# Editing a nanobody against an ABM domain protein

The target is an ABM domain-containing protein from Alphaproteobacteria: MAIMMISDVAGQSVEGYERVLETVQPHYADAQGFLMHSAHATEGGWRIVEVWESREDAGRFFAQHVAPNLPKGIQPKARFESLHTLVRR

The starting binder is a nanobody, numbered sequentially along its chain: QVQLQESGGGLVQSGGSLRLSCAASRNISSIDEMGWYRQAPGNQRELVASIVLRFLIDYVDSVKGRFTISRDIAENTVYLQMNSLNPEDTAVYYCKGTNFIGRGSLNYWGKGTQVTVSS

Predicted starting complex, target first:
């Protein structure tokens, strides 16, 4: 069952987000279980919404690719929601 | 190889609190994910809380707002603070560590600690 991961990244700027994405984005094509990445600015930072086939797949990608590239002092807070339905193009 | 040892379980009245500890034989900053699972008699082992490094924290819905997972690098220990306990929280609680290796995982399990919540 696919899951949604919602990460709120307090204090992240558009420049900070784009620097991380530039490094991480090439790894999505081969990431086990990756389905979707989206992001938008919030009043306090940035929100990232991703869809993965499993919690473990999301955690693996985060540990291997995202965490090493986060700016100093940036602490994402994430939660996971099971998806009842996912329709994709 | 990582060895995990849980402590802090016991008998507590409904509404009470307990703090579980999981001591690791290796620096927990080198373990990708730490988590707590529980198993009540007749049930499958279920995730309670997990943390990937210091960043991604997940809780099962039934414990949100009541339980808190945390790490203490200096003590090489992961904690589960359990507040507002009710009898449905009665279970053996297991600490789990995971290192992601390529597309696979290495999993480490503790032996478990019993938590019993009386009405």
């Amino acid at each position: 069952m696919a899951i949604m991961m919602i990460s709120d990244v307090a204090g992240q700027s558009v420049e900070g987000y784009e620097r991380v994405l530039e490094t991480v984005q090439p790894h999505y094509a081969d990431a086990q279980g990756f389905l979707m990445h989206s992001a938008h600015a919030t009043e306090g930072g940035w929100r990232i919404v991703e869809v993965w086939e499993s919690r473990e797949d999301a955690g693996r990608f985060f540990a291997q690719h995202v965490a090493p590239n986060l700016p100093k002092g940036i602490q994402p807070k994430a939660r996971f929601e099971s998806l009842h339905t996912l329709v994709r193009r | 190889q990582v060895q995990l040892q849980e402590s802090g379980g016991g008998l507590v009245q409904s509404g009470g609190s307990l703090r579980l500890s999981c001591a690791a034989s290796r620096n927990i900053s080198s373990i990708d994910e730490m988590g707590w699972y529980r198993q009540a008699p007749g049930n499958q082992r279920e995730l309670v809380a997990s943390i990937v490094l210091r960043f991604l924290i997940d809780y099962v819905d039934s414990v949100k707002g009541r339980f808190t997972i945390s790490r203490d690098i200096a003590e090489n220990t992961v904690y589960l603070q359990m507040n507002s306990l009710n009898p449905e929280d009665t279970a053996v609680y297991y600490c789990k560590g995971t290192n992601f290796i390529g597309r696979g995982s290495l999993n480490y399990w503790g032996k478990g600690t019993q938590v019993t919540v009386s009405s």

Every structure and every effect of an edit described here is inferred by computation, not measured.

## The CDR2 loop and its neighbours

Should we prioritize E33Y+F55Y+D58Y, which places tyrosines in CDR1 and CDR2, when choosing which binders to make?

Result: Yes; predicted binding rises, and this mutant becomes the running best. Binder Y55 rests on the same target residues as F55: F62, A67, L70, Q75 and P76. Binder Y58 still lies against target R55 and F80 but gives up the salt bridge to R55, and position 33 has no steady contact before or after. These contacts do not explain the gain.

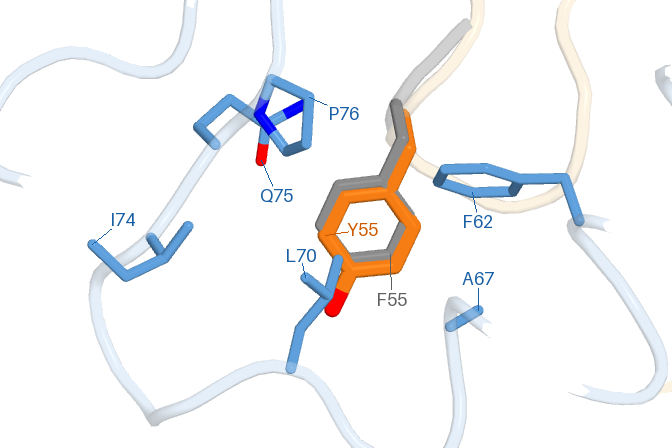
F55Y beside target F62, A67, L70, Q75 and P76, with the old side chain gray, the new one orange and the target blue. In every panel, a dashed line is a polar contact in that particular model; only those that persist from model to model count as bonds in the text.

Is R54G+L56W+Y58D, all in CDR2, expected to increase affinity?

Result: No; a decrease is expected, and the running best stands. Binder W56 adds target A58, G59 and F80 to leucine's M5, F62 and A78, and D58 restores the salt bridge. However, binder Y55 leaves target A67 and L70. Binder R54 only grazed the target, but a glycine there may loosen the loop.

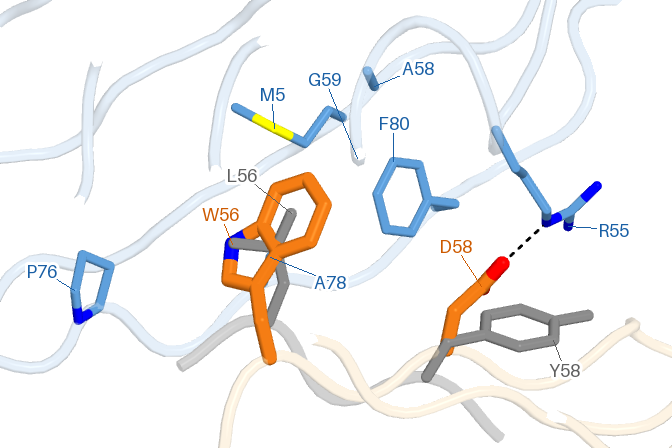
L56W and Y58D near target M5, R55, A78 and F80.

Will the target be bound less tightly after L53M+L56F+F100Y, spanning CDR2 and CDR3?

Result: Yes, less tightly in the prediction. Binder M53 gains target A67 and F56 gains target F80. In CDR3, Y100 keeps target G59, R60 and A63 but loses E56, and the backbone of binder G102 lets go of target R60. The CDR3 losses may outweigh the added packing.

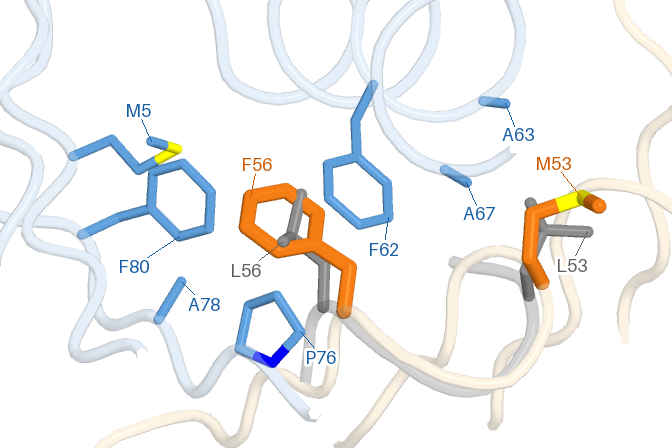
L56F and L53M near target M5, F62, A63, A67 and F80.

After Y55V+F100V+I101S, is the target predicted to be bound more or less avidly?

Result: Far less avidly, it seems, with no reliable placement for the binder. Its I101 only brushed target Q64, whereas Y55 and F100 each covered a broad patch. Valines are probably too small to replace those rings.

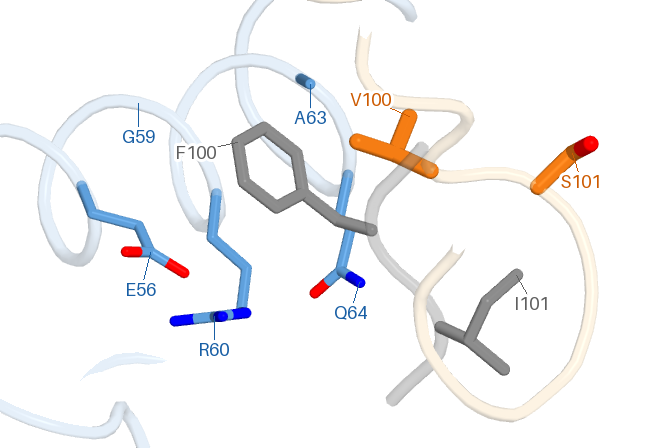
F100V and I101S, laid onto the earlier design's pose, near target E56, G59, R60, A63 and Q64.

Should I57P+Y58F+G102R go to the front of the queue?

Result: No; predicted binding falls sharply, and the docking becomes uncertain. Binder Y58 lay on target R55 and F80, and binder G102 made backbone hydrogen bonds to target R60 and Q64. Proline could distort CDR2, or arginine could crowd CDR3; this mutant cannot separate the two.

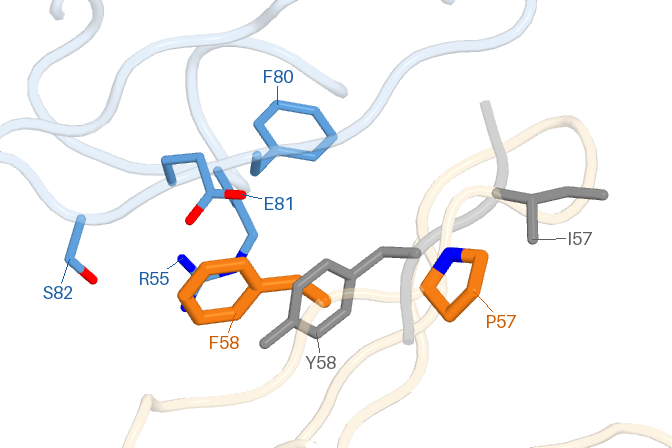
Y58F and I57P near target R55, F80, E81 and S82.

## CDR1 and CDR2 along the target's helix and strands

Is higher affinity expected from I31N+L56W+Y58D?

Result: Yes, an increase is expected, and this is the new running best. Binder W56 adds target G59 and F80, D58 pairs its negative charge with target R55, and N31 lightly touches target A63, A67 and P68, where isoleucine had no steady contact. The binder shifts: its Y33 settles on target G59 and R60, while its D32 and L53 leave target A63.

The same L56W+Y58D fared worse alongside R54G. The difference therefore lies in keeping R54, gaining N31, or both.

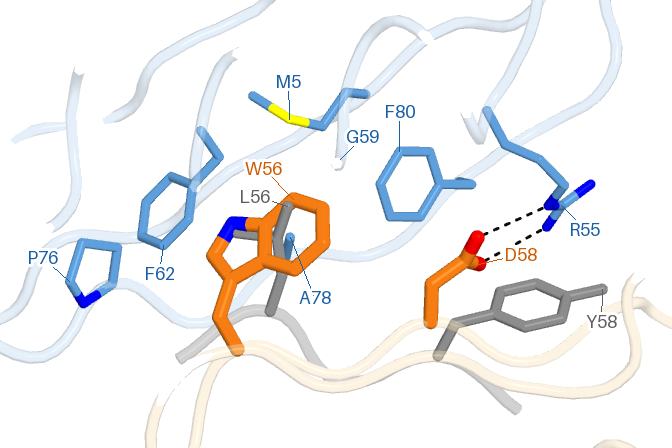
L56W and Y58D near target M5, R55, G59, F62, A78 and F80.

Does Y33K+W56L+G104S weaken the modelled grip?

Result: Yes, greatly. Binder K33 loses the ring's contacts with target G59 and R60, and its positive charge may be unwelcome near that arginine. Binder L56 loses target G59 but gains R79, and S104 in CDR3 just reaches target R60. New backbone hydrogen bonds from CDR2 to target A78 evidently do not compensate.

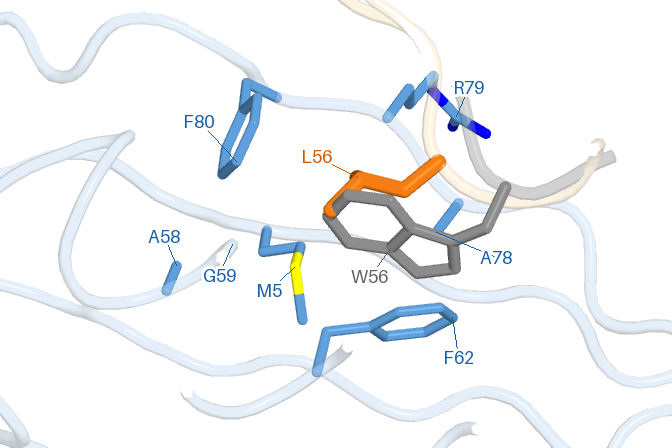
W56L among target M5, G59, F62, A78, R79 and F80.

## CDR3 and the helix face

With N99H+L106E in CDR3, is predicted binding more or less avid?

Result: More avid, it seems, and the running best now carries both edits. Neither position steadily touches the target, before or after. Binder G102 does gain a backbone hydrogen bond to target Q64, so the edits may act indirectly through the loop's shape.

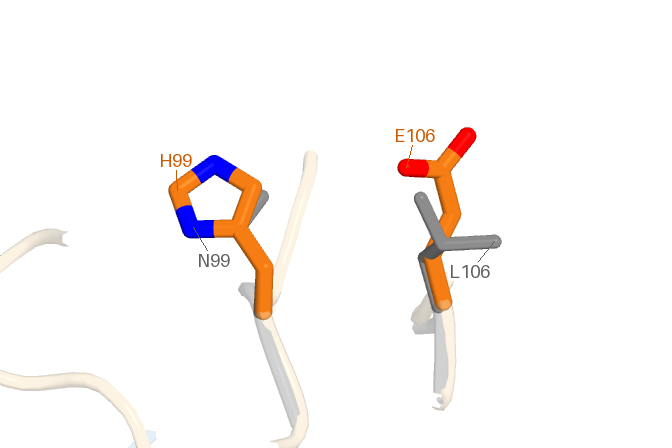
N99H and L106E, with no target residue close enough to be drawn.

Does Y33W+Y59Q deserve priority?

Result: No; predicted binding falls. Binder W33 covers target G59 and R60 just as tyrosine did. In CDR2, Y59 made a backbone hydrogen bond to target R55, which Q59 only skims. That lost bond is a plausible cost, though the bulkier tryptophan may contribute.

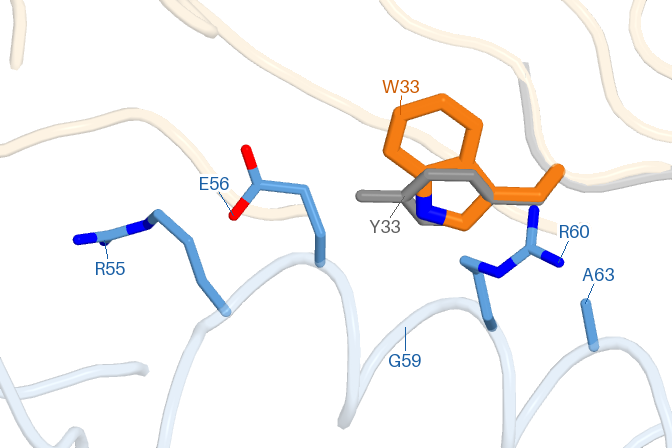
Y33W near target R55, E56, G59, R60 and A63.

Should we expect Y33T+D58T+F100L to raise affinity?

Result: No; a large decrease is expected, and no trustworthy complex emerges. The mutant removes the binder's Y33 ring from target G59 and R60, its F100 ring from target R60, A63 and Q64, and the charge that pairs with target R55. Any of these losses could matter.

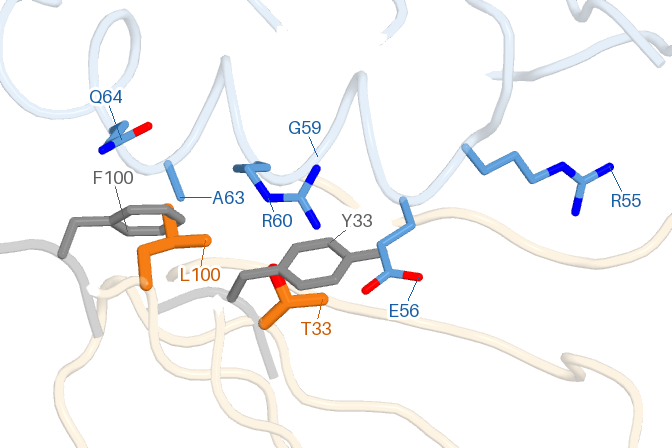
F100L and Y33T near target E56, G59, R60, A63 and Q64.

Will the target be held less tightly after Y33V+V52F?

Result: Yes, far less tightly by prediction, without a dependable binding position. Binder V52, in CDR2, sat against target F62 and A63, where phenylalanine may not fit. Valine at 33, meanwhile, offers the helix much less surface than tyrosine.

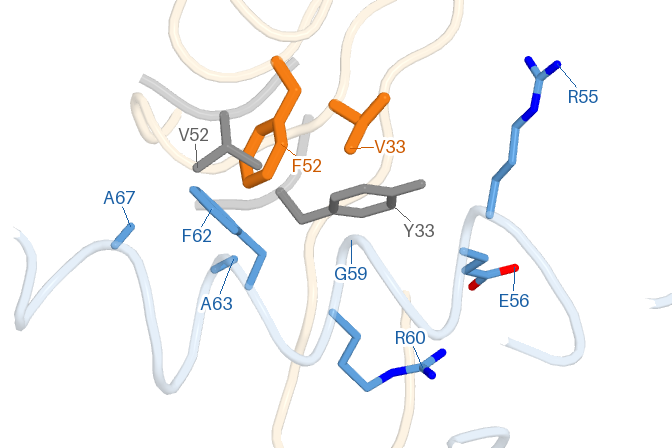
V52F and Y33V near target G59, R60, F62, A63 and A67.

Does L53G+G102L make the modelled binder more or less avid?

Result: Much less avid, it seems. Binder G53 loses leucine's light touch on target F62 and A67, and L102 loses the backbone bond to target Q64. CDR2 also rearranges, with W56 leaving target P76 and A78. Glycine at 102 may allow a backbone shape that larger residues resist.

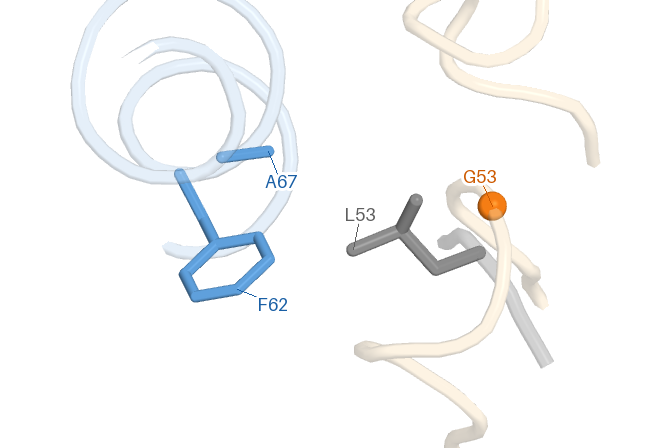
L53G beside target F62 and A67.

## The CDR2 contact patch and the flanking loops

Should we prioritize N31L+Y55F+W56L?

Result: No; predicted binding drops steeply. Binder L31 has no steady contact, and L56 lacks tryptophan's reach to target S7, P76 and A78. The binder moves back toward its starting contacts: its F55 returns to target F62, A67 and L70, and its Y33 leaves target G59 and R60. The reverted positions may together support the shifted arrangement.

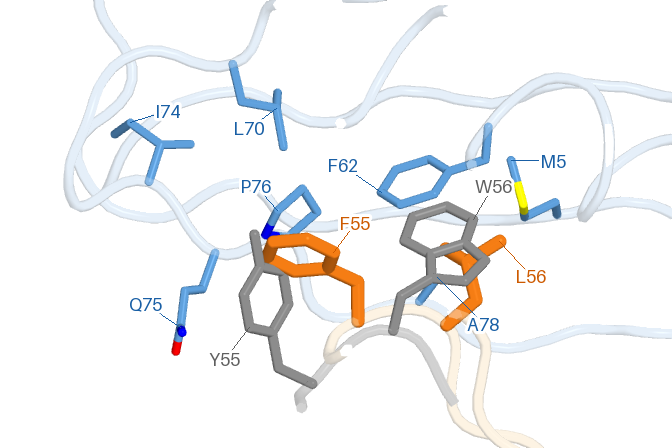
W56L and Y55F near target M5, F62, L70, Q75, P76 and A78.

Is Y33D+D58S+F100N expected to improve affinity?

Result: No; a large decrease is expected, and the binder cannot be placed with confidence. Small polar side chains replace both rings on the target's helix, and serine cannot make the salt bridge to target R55. Polar groups seem a poor substitute for that packing, though no edit is isolated.

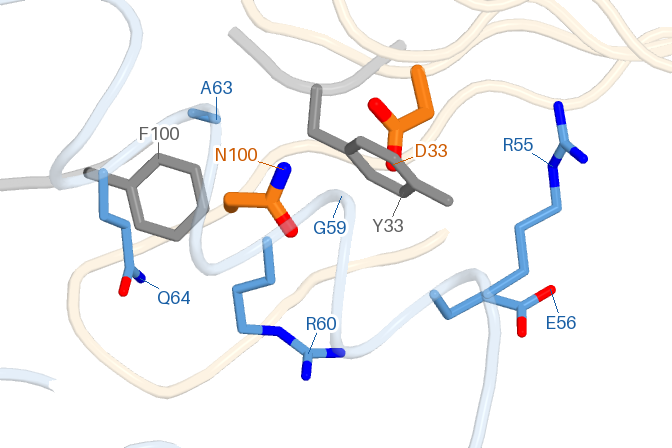
Y33D and F100N near target E56, G59, R60, A63 and Q64.

Is the target bound less tightly with D58Q+Y59L+F100V?

Result: Yes, much less tightly in the prediction, which finds no convincing arrangement. Both CDR2 edits alter residues that held target R55, and glutamine has no charge to offer it. Once more, a large loss also accompanies removal of the binder's ring at 100.

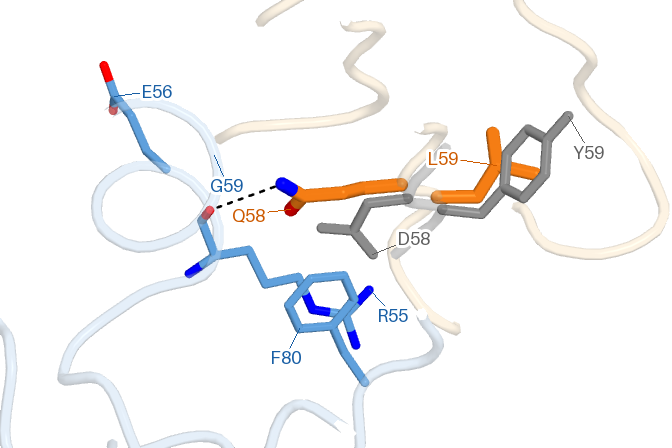
D58Q and Y59L near target R55, E56, G59 and F80.

After I57L+D58E+G104Y, is computed binding more or less avid?

Result: Far less avid, it seems. Binder E58 keeps the salt bridge to target R55 and the contact with F80, while positions 57 and 104 remain marginal. Binder Y55 loses target K77, and framework V60 loses target R55. These changes hardly explain so large a fall, but the salt bridge alone is evidently not enough.

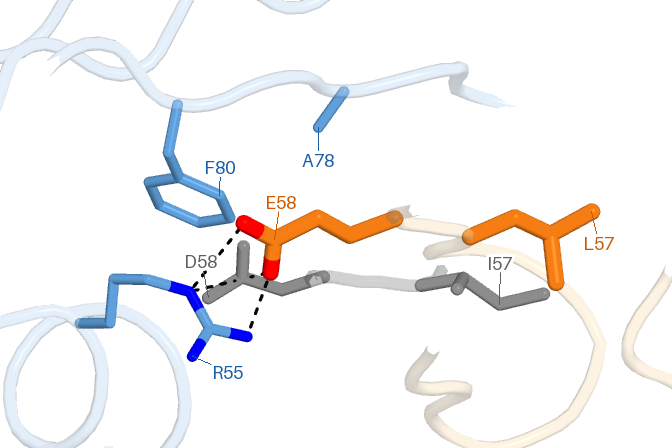
D58E and I57L near target R55, A78 and F80.

Is W56Q+D58I+G102S one to make first?

Result: No; predicted binding falls heavily, leaving the docking unresolved. The binder gives up the tryptophan spanning target M5, S7, F62, P76 and A78, the acid facing target R55, and its glycine beside target Q64. Glutamine probably suits that largely nonpolar patch poorly, but the blame cannot be divided.

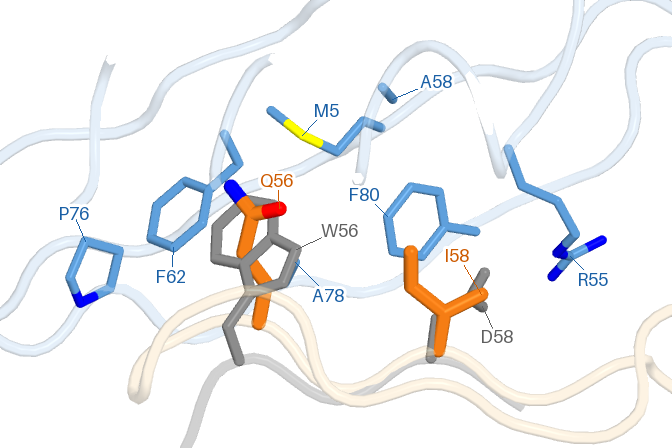
W56Q and D58I, laid onto the earlier design's pose, near target M5, R55, F62, A78 and F80.

Is Y33V+Y55F+R103P expected to increase affinity?

Result: No; a decrease is expected. Binder V33 only grazes target G59 and A63, F55 keeps tyrosine's partners and adds target L70, and P103 loses a faint contact with target D30. Reduced packing at 33 is a plausible cause. Since this mutant still docks with valine there, V52F probably contributed to the larger loss with Y33V+V52F.

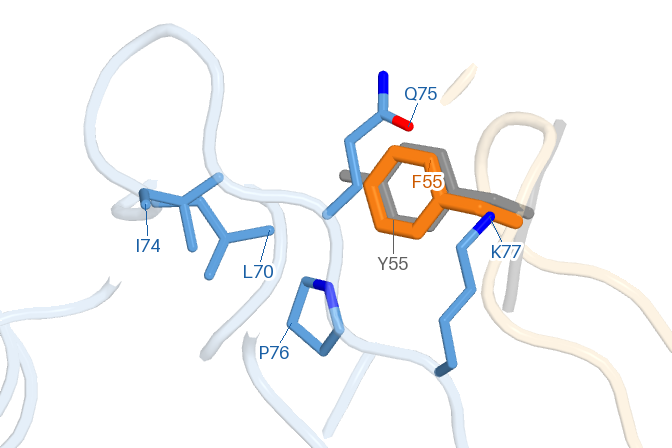
Y55F beside target L70, Q75, P76 and K77.

## What the target wants

The overall best is the mutant that added N99H+L106E. It carries I31N+E33Y+F55Y+L56W+N99H+L106E relative to the start, is predicted to bind far better, and has a confidently modelled interface.

Its sequence is: QVQLQESGGGLVQSGGSLRLSCAASRNISSNDYMGWYRQAPGNQRELVASIVLRYWIDYVDSVKGRFTISRDIAENTVYLQMNSLNPEDTAVYYCKGTHFIGRGSENYWGKGTQVTVSS

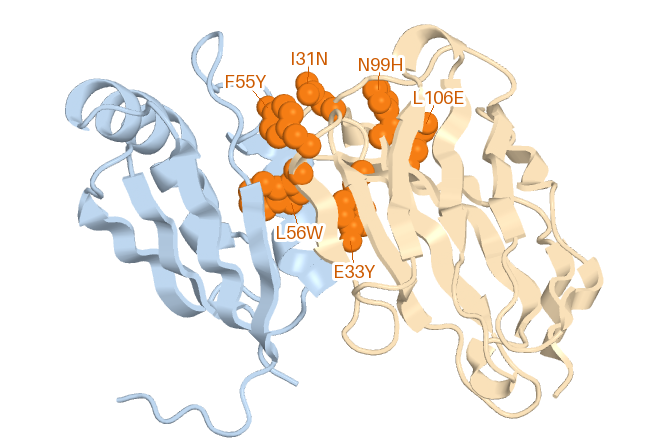
The final complex, with the target pale blue, the binder pale orange and side chains that differ from the start as orange spheres.

The predictions favor aromatic rings against the target's helix: binder Y33 on target G59 and R60, and binder F100 on target R60, A63 and Q64. Between the helix and the strands, they favor a large nonpolar side chain, binder W56, reaching target M5, S7, F62, P76 and A78. Binder Y55 covers target Q75, P76 and K77, and the small V52 fits against target F62 and A63.

At target R55, the favored design offers a salt bridge from D58, a backbone hydrogen bond from Y59, and packing from framework L47 and V60. Tyrosine at 58 served in an earlier running best, so the acid is not indispensable in every context. Binder K64 hydrogen-bonds to the backbone of target F80, and the backbone of binder G102 bonds to target Q64.

The predictions argue against shrinking the binder's rings at 33, 56 and 100, enlarging V52, replacing G102, or putting glycine at 53 or 54. Every mutant combines edits, so these preferences are inferences from combinations, and extra contacts alone do not guarantee better predicted binding.